The target is PTS sugar transporter subunit IIA from Thermoanaerobaculum.

Target sequence: MRLDHLLLPEHVLLDIPARTREEVLYFVAQALERSGLVNSAEDLVDHLLEREKLGATVVGHEAAIPHCKLPSLKQVVVAFARTQEPVPFGPEPKDRARFFFFVLSPPDEPAAHLQVLAEIARLLRDRDVEAGLAKVKTPQELLVLLAKRDNA

Starting binder sequence: QKSLFDFLFELMRDVFSDPLEKLGLNKAEIREVFRIFKEENPDLFNTDDVSDIDFDEVFERLKEIAKEYKQ

All structures and binding outcomes here are computer predictions, not measurements.

Can you tell me whether valine in place of the binder's Ile53 improves or worsens binding to the target?

Prediction: Neither; it looks neutral. Ile53 sits in a loop and only grazes the target's Gln115, and the shorter valine makes no lasting contact. Elsewhere, the binder's Leu8 and Met12 gain packing, while its Val15 loses a backbone hydrogen bond to the target's Lys69 and its Phe16 leaves the target's Pro110. These shifts may offset each other. The starting design remains the running best.

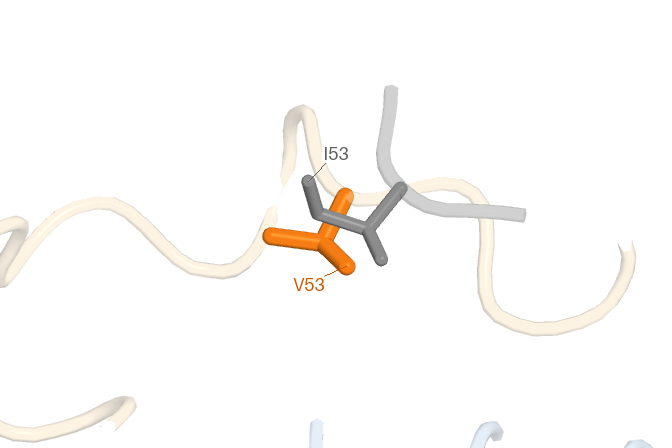
Valine in place of Ile53, with the old side chain gray and the new one orange; target residues, blue in these close-ups, are too distant to appear here. These views use one predicted model apiece and draw its polar contacts as dashes; the text counts only contacts that most of the models share.

Which direction does binding move with glutamate in place of the binder's Lys2 and leucine in place of its Pro19?

Prediction: Nowhere; it stays about flat. Lys2, in the opening loop, brushes the target's Arg125, but glutamate forms no stable contact there despite its complementary charge. In the first helix, Leu19 rests against the target's Pro110, where proline only skimmed Lys69. The binder also loses Leu4's packing on the target's Ala121 and Val15's hydrogen bond to Lys69. Neither change is kept.

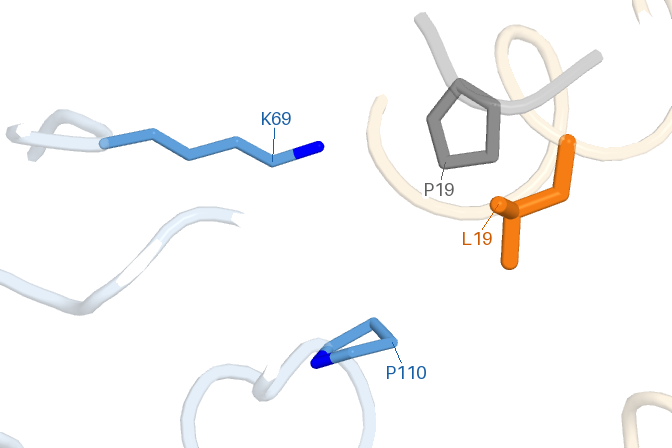
Leucine in place of Pro19, with the target's Lys69 and Pro110.

Is the mutant with asparagine in place of the binder's Asp52 a stronger or weaker binder than the running best?

Prediction: Neither, about on par with it. The change removes a negative charge while keeping nearly the same shape. Neither side chain at this loop position holds a contact with the target, which probably explains the indifference. Asp52 stays.

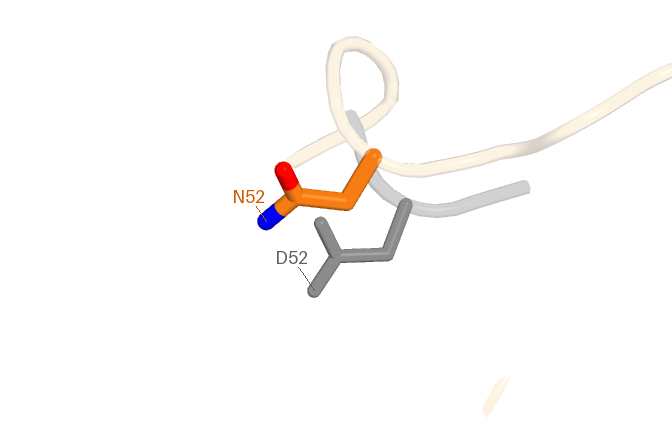
Asparagine in place of Asp52, with no target residue near enough to draw.

Is the mutant with valine in place of the binder's Leu4 better, worse, or the same as the running best for binding the target?

Prediction: About the same. From the first helix, Leu4 lies against the target's Ala121, Arg122 and Arg125. Valine is a carbon shorter and reaches only Arg125, so leucine's extra reach seems to contribute little. The running best is unchanged.

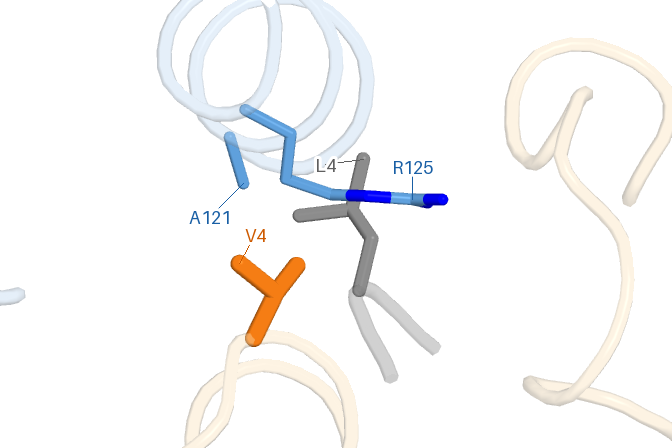
Valine in place of Leu4 beside the target's Ala121 and Arg125, with the old binder overlaid on the new pose.

How is binding affected by glycine in place of the binder's Leu11 and histidine in place of its Phe55?

Prediction: Negatively. Leu11, in the first helix, meets the target's Leu117, while Phe55, in the third, covers the target's Ala111, Leu114, Gln115 and Ala118. The mutant has no reliable modelled placement, so its contacts cannot be read. Glycine removes a hydrophobic side chain and tends to loosen helices, and histidine brings a smaller, polar ring to a largely nonpolar patch. Either or both could be responsible, and both are dropped.

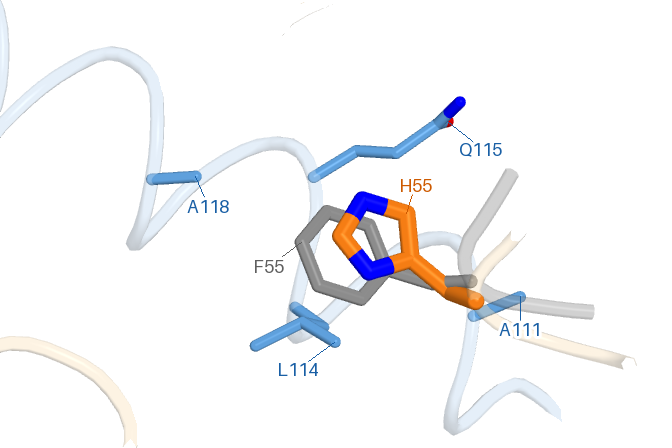
Histidine in place of Phe55, with the target's Ala111, Leu114, Gln115 and Ala118.

Does valine in place of the binder's Thr47 improve or worsen binding to the target?

Prediction: It improves it. The change swaps a hydroxyl for a methyl group in a loop, and neither residue keeps contact with the target. Elsewhere, the binder's Val50 gains a backbone hydrogen bond to the target's Gln115, and its Pro19 settles against the target's Pro110. The benefit may therefore be indirect, through the way the loop sits. This mutant becomes the running best.

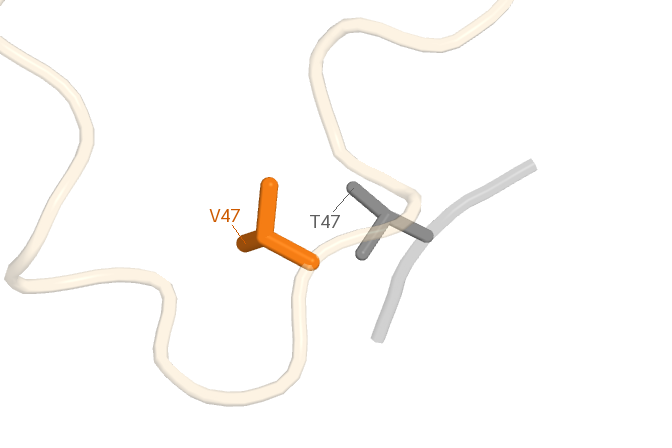
Valine in place of Thr47, with the old binder overlaid on the new pose and no target residue within drawing range.

Which way does binding move with isoleucine in place of the binder's Phe16 and leucine in place of its Ile53?

Prediction: Downward. Phe16, in the first helix, spreads its ring over the target's Pro110, Ala111 and Leu114, whereas Ile53 only grazes Gln115. The mutant cannot be placed on the target with any certainty. Losing the ring is the likelier cause, since position 53 has already tolerated valine, but the paired changes leave that open. Neither is carried forward.

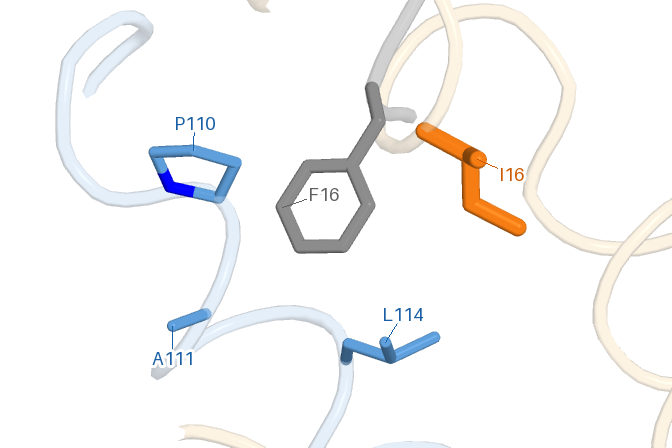
Isoleucine in place of Phe16, with the target's Pro110, Ala111 and Leu114.

Is the mutant with valine in place of the binder's Phe16 a stronger or weaker binder than the running best?

Prediction: Weaker. Valine only skims the target's Pro110 and Leu114, and the binder shifts position, losing Pro19's packing and Val50's hydrogen bond to the target's Gln115. This change comes alone, so it shows that being hydrophobic is not enough at position 16. The patch appears to need the reach and breadth of a ring. Phe16 stays.

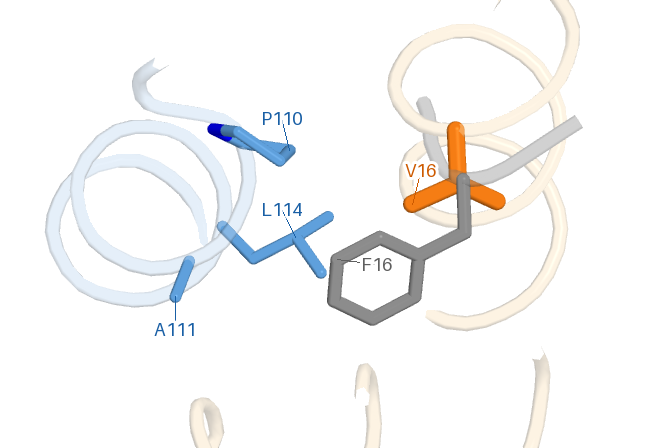
Valine in place of Phe16, with the target's Pro110, Ala111 and Leu114.

For binding the target, is the mutant with glutamate in place of the binder's Asp14 better, worse, or the same as the running best?

Prediction: Better. In the running best, Asp14 in the first helix makes only glancing contact with the target's Arg51. Glutamate carries the same charge on a longer arm. It lies against Arg51, forms a salt bridge with it and hydrogen bonds to the target's His67. The added length probably brings the charge within comfortable reach of both partners. Glu14 joins Val47 in the running best.

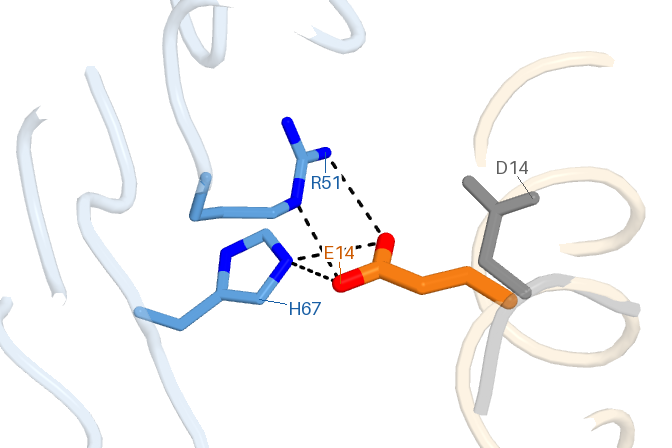
Glutamate in place of Asp14, with the target's Arg51 and His67.

How is binding affected by leucine in place of the binder's Phe55?

Prediction: Negatively, by a large margin. Leucine still meets the target's Ala111 and Leu114 but no longer reaches Gln115 or Ala118. The binder's Phe16 also leaves the target's Pro110 and Ala111, and its Val15 leaves the target's His113. The broad ring at position 55 may both cover the target and brace the binder's first helix. Phe55 is retained.

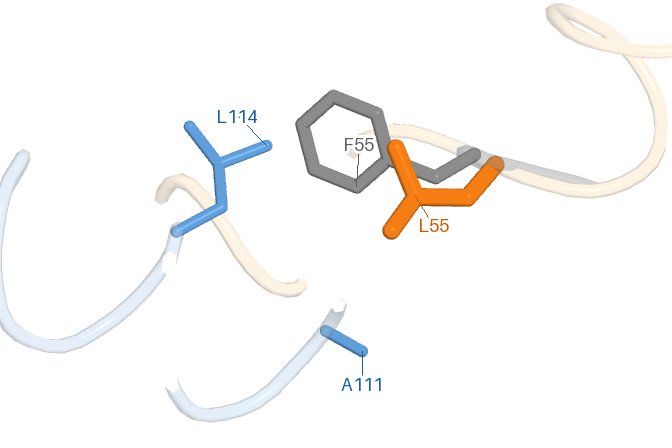
Leucine in place of Phe55 beside the target's Ala111 and Leu114, with the old binder overlaid on the new pose.

Can you tell me whether isoleucine in place of the binder's Phe16, together with glutamine in place of its Asp18, improves or worsens binding?

Prediction: It worsens it. Ile16 holds no contact with the target, and neutral Gln18, also in the first helix, gives up aspartate's salt bridge to the target's Lys69. The binder's Phe59 takes over the patch of Pro110, Ala111 and Leu114, but its Val15 and Pro19 lose packing. Either change could contribute, although the result fits the earlier losses at position 16. Both are discarded.

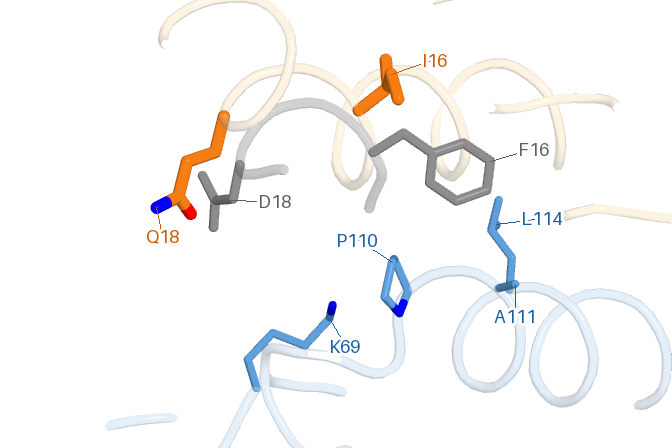
Isoleucine in place of Phe16 and glutamine in place of Asp18, with the target's Lys69, Pro110, Ala111 and Leu114.

Which direction does binding move with threonine in place of the binder's Phe7?

Prediction: Upward. Phe7, in the first helix, presses against the target's Val59, Ile65 and Ala121, while the small, polar threonine just brushes Ala121. The binder's Leu4 loses its contact with Ala121, and its Lys2 gains a backbone hydrogen bond to the target's Arg125. Removing the ring may let the start of the chain settle more favorably, though the contacts do not fully explain the gain. Thr7 enters the running best.

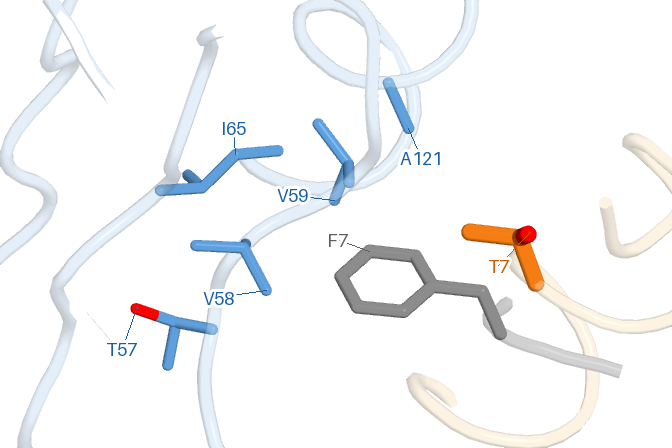
Threonine in place of Phe7, with the target's Thr57, Val58, Val59, Ile65 and Ala121.

Is the mutant with proline in place of the binder's Asp18 and isoleucine in place of its Leu44 a stronger or weaker binder than the running best?

Prediction: Stronger. By now Asp18 only grazes the target's Lys69, and proline has no lasting target contact. Neither has leucine or isoleucine at loop position 44. The binder's Asp49, however, no longer sits close to the target's Glu119, which may relieve repulsion between their negative charges. Neither change can be credited alone, and both go into the running best.

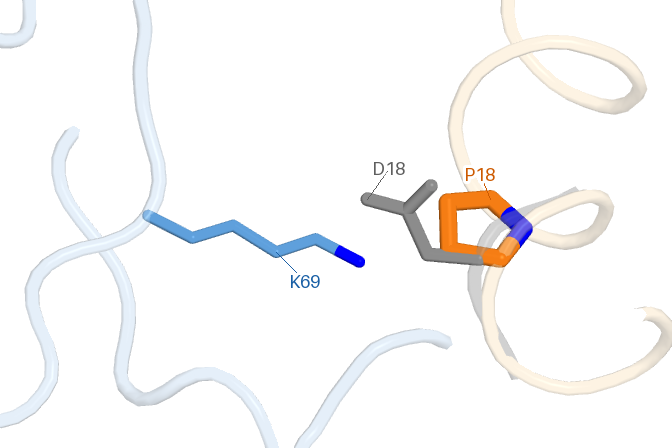
Proline in place of Asp18, with the target's Lys69.

Is the mutant with aspartate in place of the binder's Glu10 and tyrosine in place of its Phe55 better, worse, or the same as the running best for binding?

Prediction: Better. Position 10, in the first helix, has no persistent target contact with either residue. Tyrosine keeps the ring and adds a hydroxyl, staying against the target's Ala111, Leu114 and Gln115 while leaving Ala118. The backbone hydrogen bond to Gln115 passes from the binder's Val50 to its Ser51. Tyrosine evidently fits, but the gain belongs to the pair, and this mutant becomes the running best.

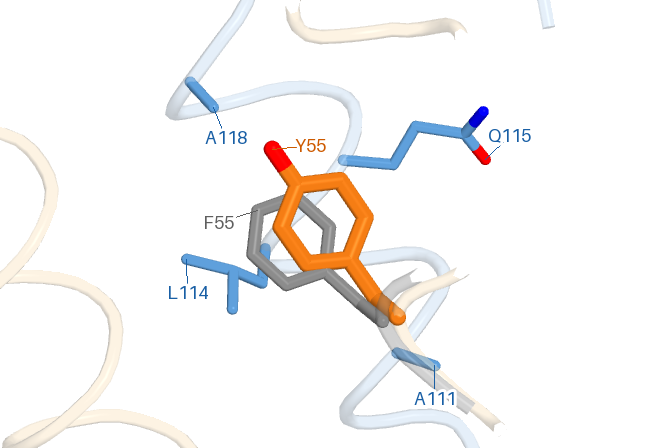
Tyrosine in place of Phe55, with the target's Ala111, Leu114, Gln115 and Ala118.

How is binding affected by isoleucine in place of the binder's Ser51?

Prediction: Very negatively. Ser51, in the loop, nestles against the target's Glu119 while its backbone hydrogen bonds to Gln115. Isoleucine loses that bond and only skims Glu119 and Arg122. The binder's Val50 also leaves the target's Ala118, although its Tyr55 gains contact there. A bulky, branched side chain probably keeps the loop from sitting close to this polar surface. Ser51 stays.

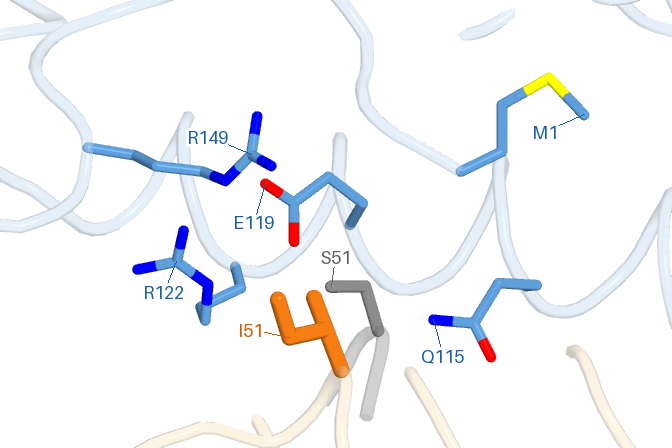
Isoleucine in place of Ser51, with the target's Met1, Gln115, Glu119, Arg122 and Arg149.

Does glutamate in place of the binder's Asp43, together with isoleucine in place of its Ser51, improve or worsen binding?

Prediction: It worsens it greatly. Loop position 43 makes no lasting target contact either way. Ile51 now leans on the target's Arg122 but again lacks the hydrogen bond to Gln115. The binder's Ser3 loses a backbone hydrogen bond to the target's Arg125, while its Leu4 regains Ala121. Isoleucine alone gives a similarly large predicted loss, so it is the probable cause. Neither change is kept.

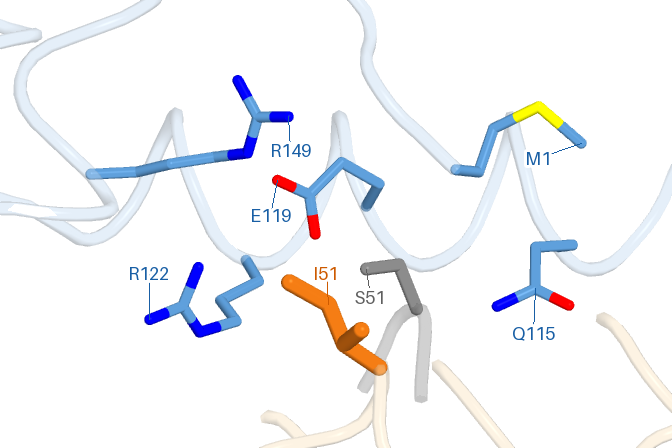
Isoleucine in place of Ser51 in the mutant that also carries Glu43, with the target's Met1, Gln115, Glu119, Arg122 and Arg149.

Which way does binding move with glutamate in place of the binder's Tyr55?

Prediction: Sharply downward. Tyr55 covers the target's Ala111, Leu114 and Gln115, and without it no dependable placement emerges. Glutamate removes the ring and brings a charge to a mostly nonpolar patch, where shedding water would probably be costly. Tyr55 is retained.

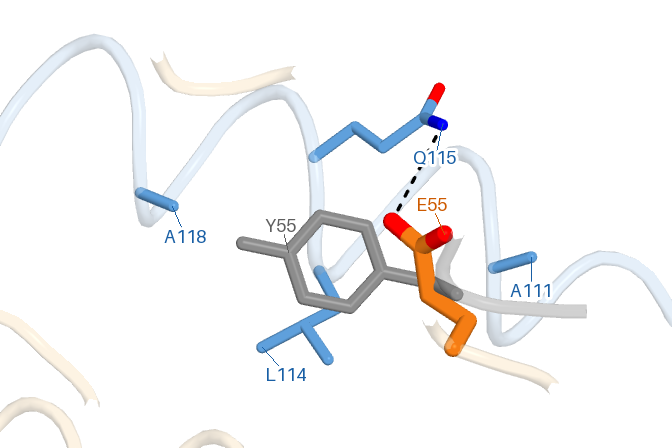
Glutamate in place of Tyr55, with the target's Ala111, Leu114, Gln115 and Ala118.

The best design overall carries Thr7, Asp10, Glu14, Pro18, Ile44, Val47 and Tyr55. It is predicted to bind far better than the starting design, and its interface is modelled with confidence.

Final binder sequence: QKSLFDTLFDLMREVFSPPLEKLGLNKAEIREVFRIFKEENPDIFNVDDVSDIDYDEVFERLKEIAKEYKQ

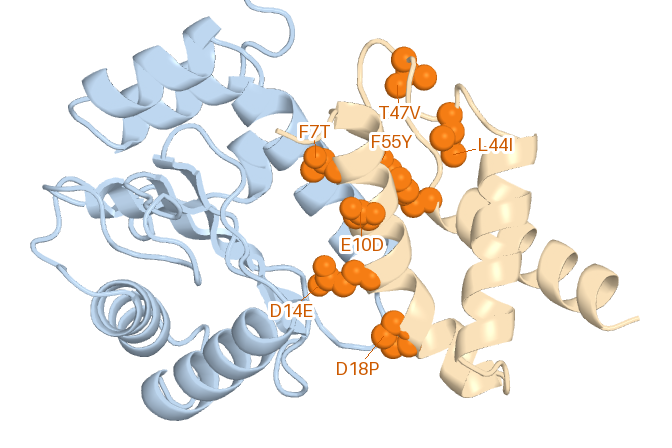
The final complex, with the target pale blue, the binder pale orange and the side chains that differ from the start as orange spheres.

The predictions favor a binder that covers the target's helical face from Pro110 to Ala118 with hydrophobic side chains. Large rings matter most: phenylalanine at binder position 16, and phenylalanine or tyrosine at 55, both meeting the target's Ala111 and Leu114. The binder's Leu8, Leu11, Met12 and Val15 fill out this surface, though none is tested alone.

Around that core, the predictions favor glutamate at binder position 14 to reach the target's Arg51 and His67, and a small serine at 51, whose backbone bonds to Gln115. At position 7 they prefer threonine to phenylalanine; in the final design it joins the backbone of the binder's Lys2 and Ser3 in hydrogen bonding to the target's Arg125. Valine at 47 is favored without touching the target, and binder positions 4, 52 and 53 tolerate the conservative single changes tried.

The predictions argue against smaller aliphatic side chains at 16 or 55, a negative charge at 55 and a bulky, branched residue at 51, and more tentatively against an acidic side chain close to the target's Glu119.